Student: An exposed tyrosine on a strand of the target lies against three side chains of a 63-residue minibinder. The target is a DUF882 domain-containing protein from Oscillospiraceae.

Its sequence is: MDVKVYSLAADGDKYLTPHFQVKEFRCRDGSDVVLIHEQLPWDLESIRYQASQEHGKGKEIPLIINSGYRTVAYNSTLKNASKHSQHLYGYAADIHMPGVSIKDLKRYARNVSPNHGGVGVYGSFLHFDKRETKADWTG

The starting binder is: MSFDDLTDEEKDEIYDYVVNTVLTPEERKEFEEMERTGKIPKSIDRIQLAFVREMIKMVRAKQ

How do they meet?

Tutor: That tyrosine is the target's Tyr89, and it touches binder Phe3, Lys11 and Met55. The binder's opening loop and all three helices contribute to the interface. Every structure and outcome here is computed, and none of these binders has been made or measured.

Student: Would the binder bind better or worse after Ile44Leu?

Tutor: Far worse, by prediction. Ile44, on helix 3, rests against target Asp29, and with leucine the binder has no reliable placement. The side chains are equal in size, so their branching may matter.

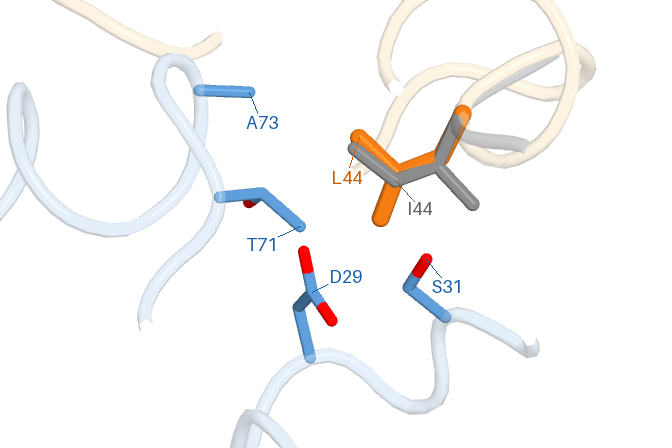
Ile44Leu overlaid on the earlier design's pose, with the old side chain gray, the new one orange, and target Asp29, Ser31, Thr71 and Ala73 blue. Throughout, dashed lines are the polar contacts of just the one model drawn; the discussion ignores those that don't recur across predictions.

Student: Tell me whether the Glu35Lys variant gains or loses affinity for the target.

Tutor: It gains predicted affinity and becomes the incumbent, the design that later substitutions build on. Glu35, on helix 2, only grazes target Ser76, whereas lysine settles against it. The longer side chain probably reaches that surface more easily.

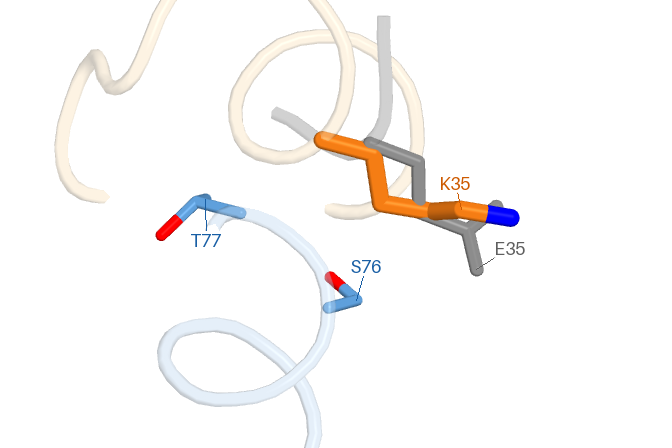
Glu35Lys beside target Ser76 and Thr77.

Student: How's binding affected by Gln48His?

Tutor: Very negatively, in the model. Gln48, on helix 3, fits against target Val33, Tyr69 and Thr71, hydrogen bonding to Tyr69 and the backbone of Val72. Histidine gives no dependable complex, perhaps because a rigid ring cannot put its polar atoms in the same places.

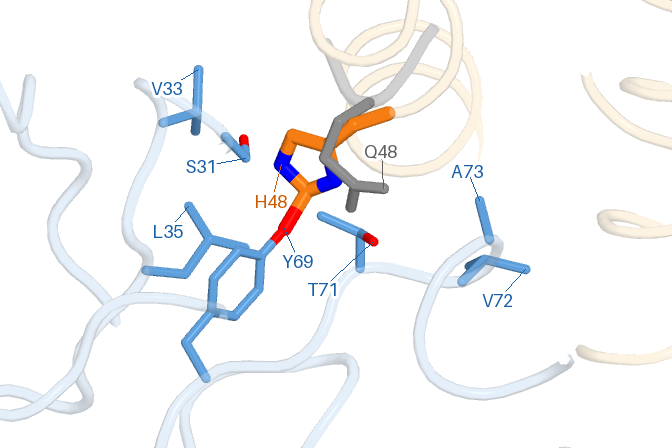
Gln48His among target Val33, Tyr69, Thr71 and Val72.

Student: What happens to binding in the Phe51Val variant?

Tutor: It is expected to go down. Phe51, on helix 3, covers target Val72, while valine makes no lasting contact, presumably for lack of reach. Binder Phe31 also leaves target Val72 and Ala73. New contacts elsewhere, including a hydrogen bond from binder Asp4 to target Gln86, apparently fail to compensate.

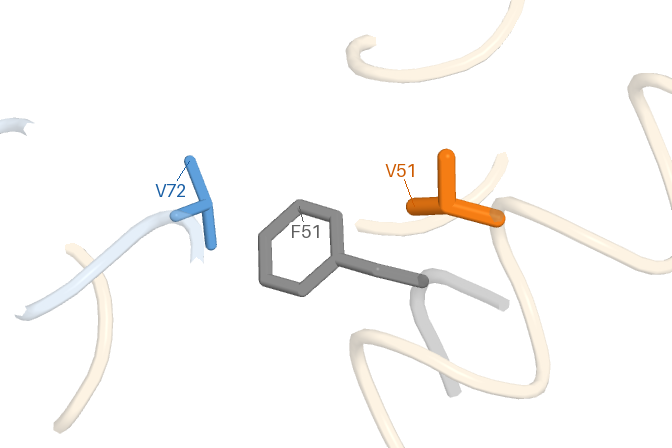
Phe51Val beside target Val72.

Student: Would binding be better or worse after Gln48Tyr?

Tutor: Much worse, the prediction says. Glutamine's hydrogen bonds to target Tyr69 and Val72 give way to a complex that cannot be placed with confidence. Tyrosine can hydrogen bond too, but its ring is probably too bulky here.

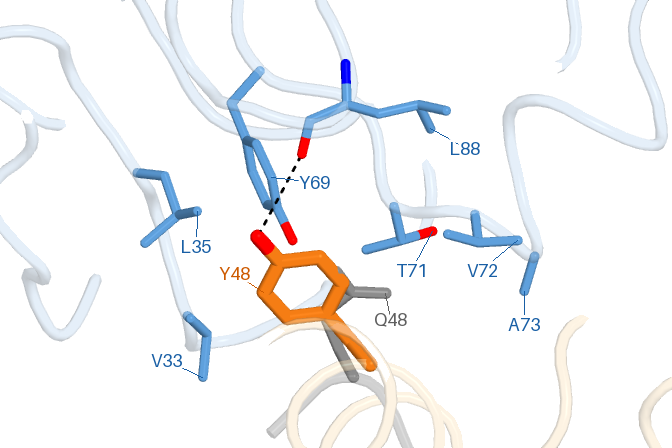
Gln48Tyr with target Val33, Tyr69, Val72 and Leu88.

Student: Does the Ser2Thr variant gain or lose affinity?

Tutor: It loses predicted affinity. Ser2, in the opening loop, hydrogen bonds to target Tyr91. Threonine keeps a hydroxyl but only brushes target Asp2, Tyr91 and Glu132. Its extra methyl may turn the hydroxyl away from its partner.

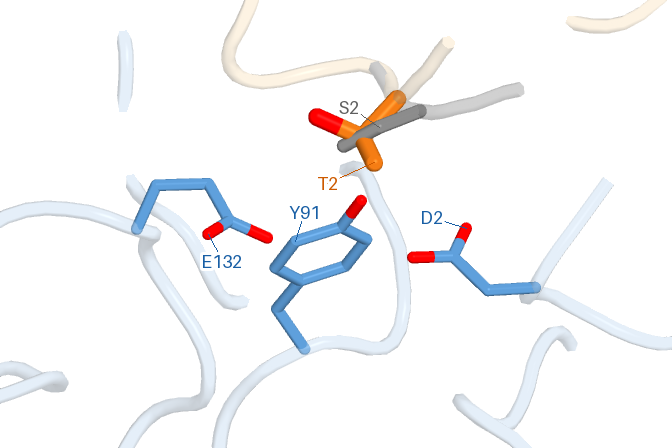
Ser2Thr near target Asp2, Tyr91 and Glu132.

Student: How's binding affected by Asp4Phe?

Tutor: Modelled binding suffers badly. Asp4, in the same loop, lies against target Arg131 and Glu132 and hydrogen bonds to the latter's backbone. With phenylalanine, no convincing arrangement emerges. A purely hydrophobic ring seems poorly suited to this charged patch.

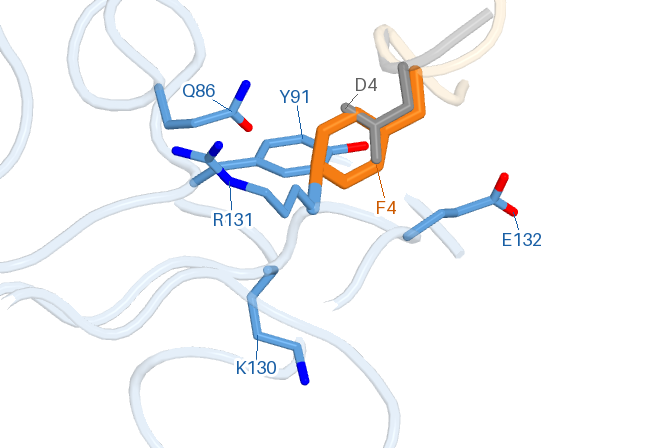
Asp4Phe near target Tyr91, Lys130, Arg131 and Glu132.

Student: What happens to binding in the Asp12Glu variant?

Tutor: It is predicted to fall sharply. Asp12, on helix 1, forms a salt bridge with target Lys83 and a hydrogen bond with His84. Glutamate keeps the charge, yet the binder's position becomes uncertain. The extra methylene may spoil the spacing of those interactions.

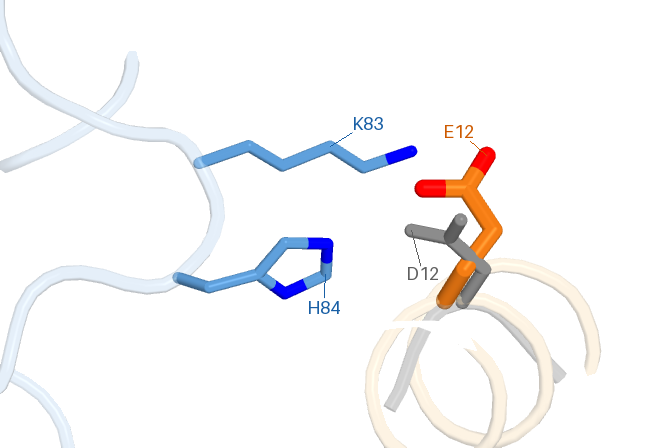
Asp12Glu overlaid on the earlier design's pose, beside target Lys83 and His84.

Student: Would the binder do better or worse after Ile56Glu?

Tutor: Far worse, as computed. Ile56, on helix 3, hardly reaches target Met1, yet the variant has no trustworthy docking. So faint a contact doesn't explain the loss, though isoleucine might support the binder's own fold.

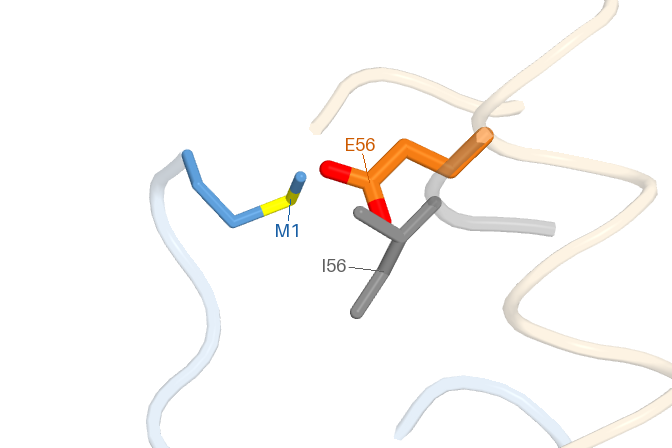
Ile56Glu near target Met1.

Student: Tell me whether the Gln48Glu variant gains or loses affinity.

Tutor: It gains in the prediction, so the incumbent now carries Glu35Lys/Gln48Glu. Glutamate has glutamine's reach and keeps the packing against target Val33, Tyr69 and Thr71, along with the hydrogen bonds to Tyr69 and the Val72 backbone. Unchanged contacts leave the gain unexplained, although a carboxylate may accept those bonds more strongly.

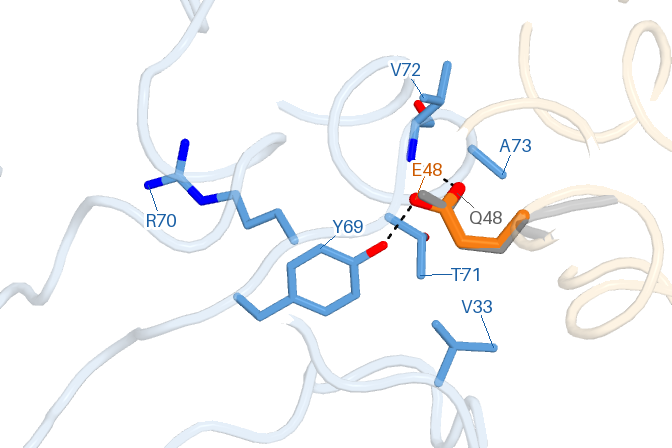
Gln48Glu among target Val33, Tyr69, Thr71 and Val72.

Student: How's binding affected by Asp4Tyr?

Tutor: Negatively, according to the model. Tyrosine removes a negative charge near target Glu132 and adds packing against target Tyr91 and Lys130, while the hydrogen bond moves from the backbone of Glu132 to that of Lys130. Since both aromatic replacements fare poorly, aspartate's size or its particular bond may count for more than added surface.

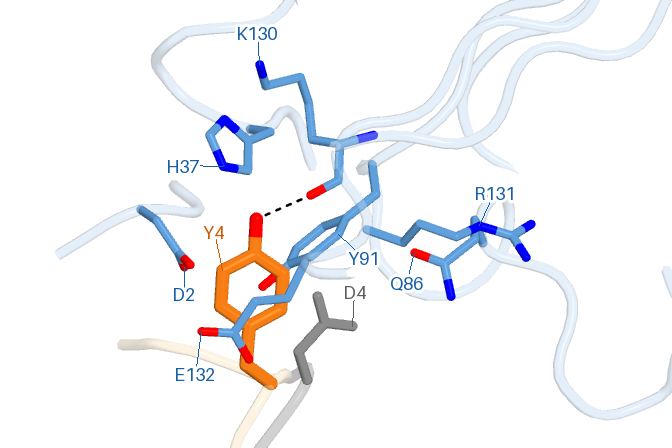
Asp4Tyr with target Tyr91, Lys130, Arg131 and Glu132.

Student: What happens to binding in the Glu48Pro variant?

Tutor: It is expected to drop steeply, and no credible complex appears. Proline cannot supply glutamate's hydrogen bonds to target Tyr69 and Val72, and it may also distort helix 3.

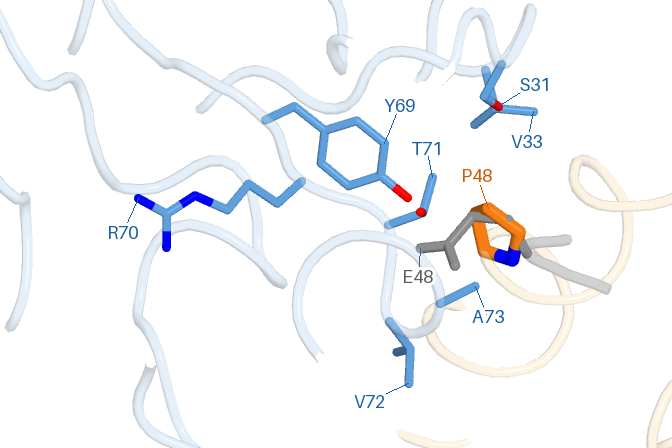
Glu48Pro among target Val33, Tyr69, Thr71 and Val72.

Student: Would the binder bind better or worse after Met55Phe?

Tutor: Neither; predicted binding is similar, and the incumbent stays. Met55, on helix 3, leans on target Tyr89, and phenylalanine does the same without finding a new partner. Binder Met1 loses its contacts with target Met1 and Asp2, with no evident net cost.

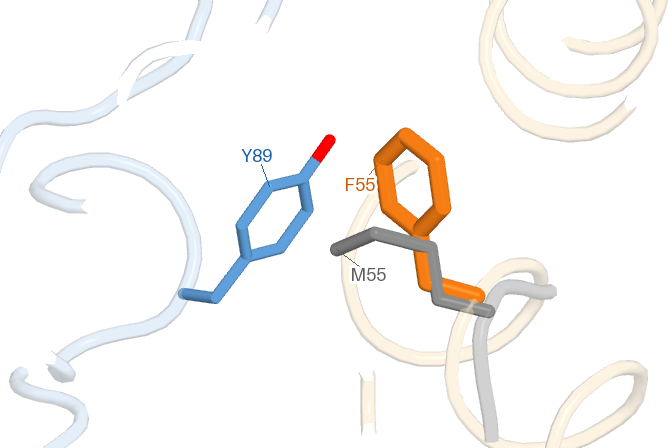
Met55Phe beside target Tyr89.

Student: Does the Met55Trp variant gain or lose affinity?

Tutor: It gains a great deal of predicted affinity, and Met55Trp joins the incumbent. Tryptophan keeps the contact with target Tyr89 and extends to Val72 and Leu88. Its larger ring system seems to span a hydrophobic patch that methionine and phenylalanine only partly cover.

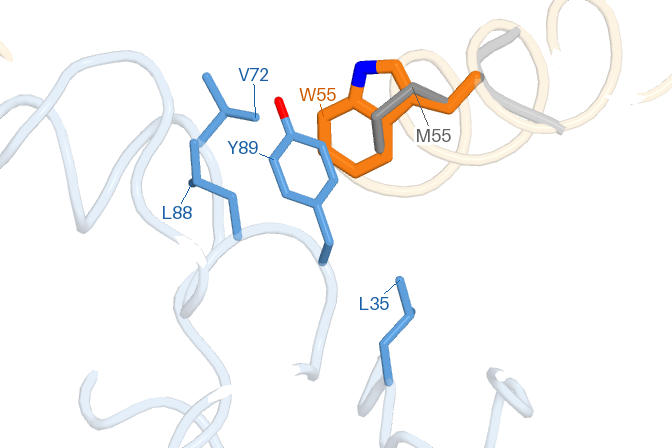
Met55Trp with target Leu35, Val72, Leu88 and Tyr89.

Student: How's binding affected by Phe3Ser?

Tutor: Negatively, by prediction. Phe3, in the opening loop, nestles against target Val3, Tyr89 and Tyr91, and its backbone hydrogen bonds to Tyr91. Serine retains only the packing against Tyr91. Losing even the backbone bond suggests that the ring helps position the loop.

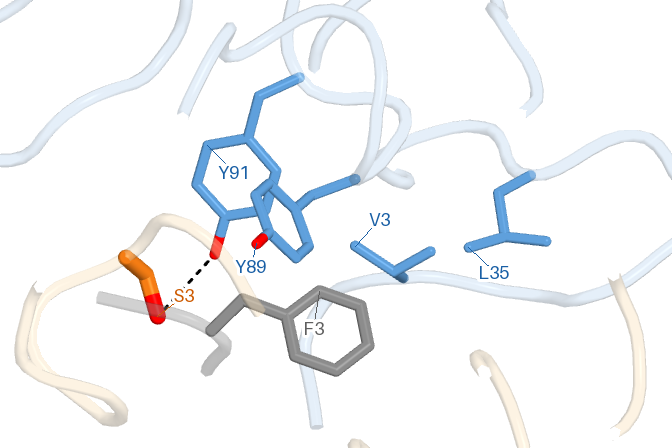
Phe3Ser near target Val3, Tyr89 and Tyr91.

Student: What happens to binding in the Phe31Leu variant?

Tutor: It is expected to stay put, so the incumbent keeps Phe31. On helix 2, that ring touches target Val72 and Ala73, while leucine reaches only Ala73. Binder Tyr15 also slips off target Lys83. A smaller hydrophobic side chain appears sufficient here.

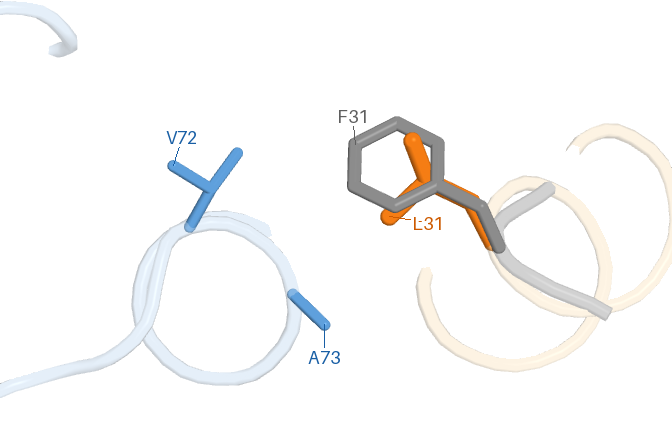
Phe31Leu beside target Val72 and Ala73.

Student: Would binding be better or worse after Glu48Asp?

Tutor: Far worse, in the model. Aspartate hydrogen bonds to target Thr71 in place of Tyr69 and the Val72 backbone, and sits near the like charge of target Asp29. Binder Asp45 also loses its hydrogen bond to target Ser31. The charge is unchanged, so the shorter reach is the likely problem.

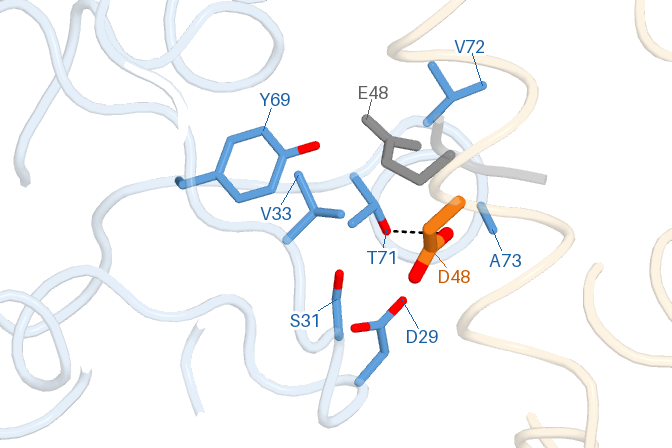
Glu48Asp with target Asp29, Ser31, Tyr69, Thr71 and Val72.

Student: Tell me whether the Tyr15Gln variant gains or loses affinity.

Tutor: It loses a lot of computed affinity. Tyr15, on helix 1, lies against target Val72 and Lys83, whereas glutamine merely skims them, along with Leu88 and Tyr89. Binder Asp8 and Asp12 gain contacts with target His84, but these apparently cannot replace the ring's broad surface.

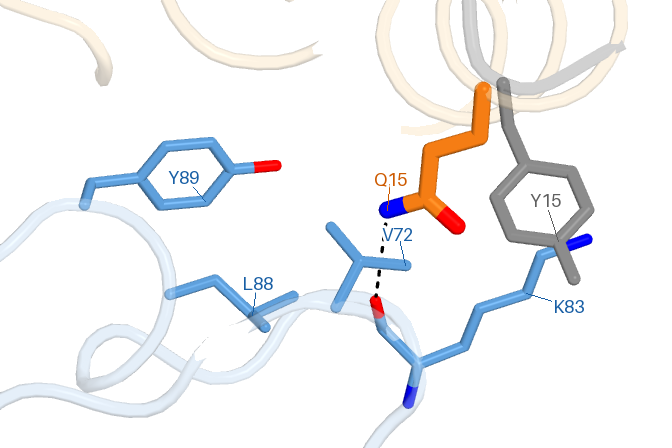
Tyr15Gln near target Val72, Lys83, Leu88 and Tyr89.

Student: Which design comes out best overall?

Tutor: The Glu35Lys/Gln48Glu/Met55Trp variant, which has a confidently modelled interface and is predicted to bind far better than the start.

Its sequence is: MSFDDLTDEEKDEIYDYVVNTVLTPEERKEFEEMKRTGKIPKSIDRIELAFVREWIKMVRAKQ

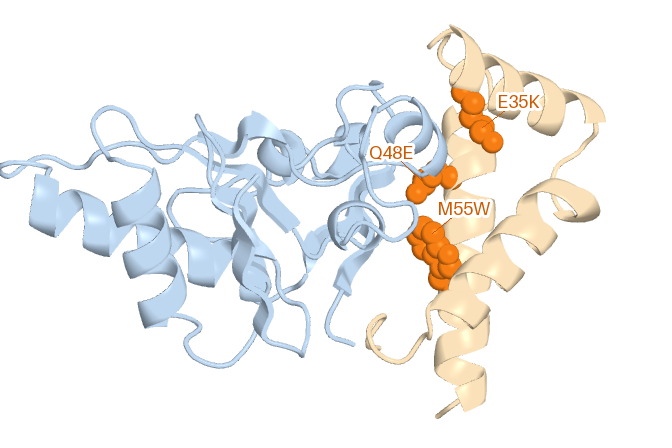
The whole final complex, with the target pale blue, the binder pale orange and the Glu35Lys/Gln48Glu/Met55Trp side chains as orange spheres.

Student: So what does this target want from a binder?

Tutor: The predictions favor broad aromatic packing beside precisely placed polar groups. On binder helix 3, they favor tryptophan at 55 to span target Val72, Leu88 and Tyr89. At binder position 48 they favor glutamate, with glutamine next, both long enough to bond to target Tyr69 and the Val72 backbone.

Binder Phe3, Tyr15 and Phe51 do better than the smaller replacements tried, although position 31 tolerates leucine. Lysine is preferred to glutamate at 35, against target Ser76. The binder's short polar Ser2, Asp4 and Asp12 are worth keeping, as are Ile44 and Ile56.

The predictions argue against rings or a shorter acid at 48, aromatics at 4 and glutamate at 56. They also discourage assuming that a similar side chain is a safe one: Ser2Thr, Asp12Glu, Ile44Leu and Glu48Asp all preserve the general chemistry, and all weaken modelled binding.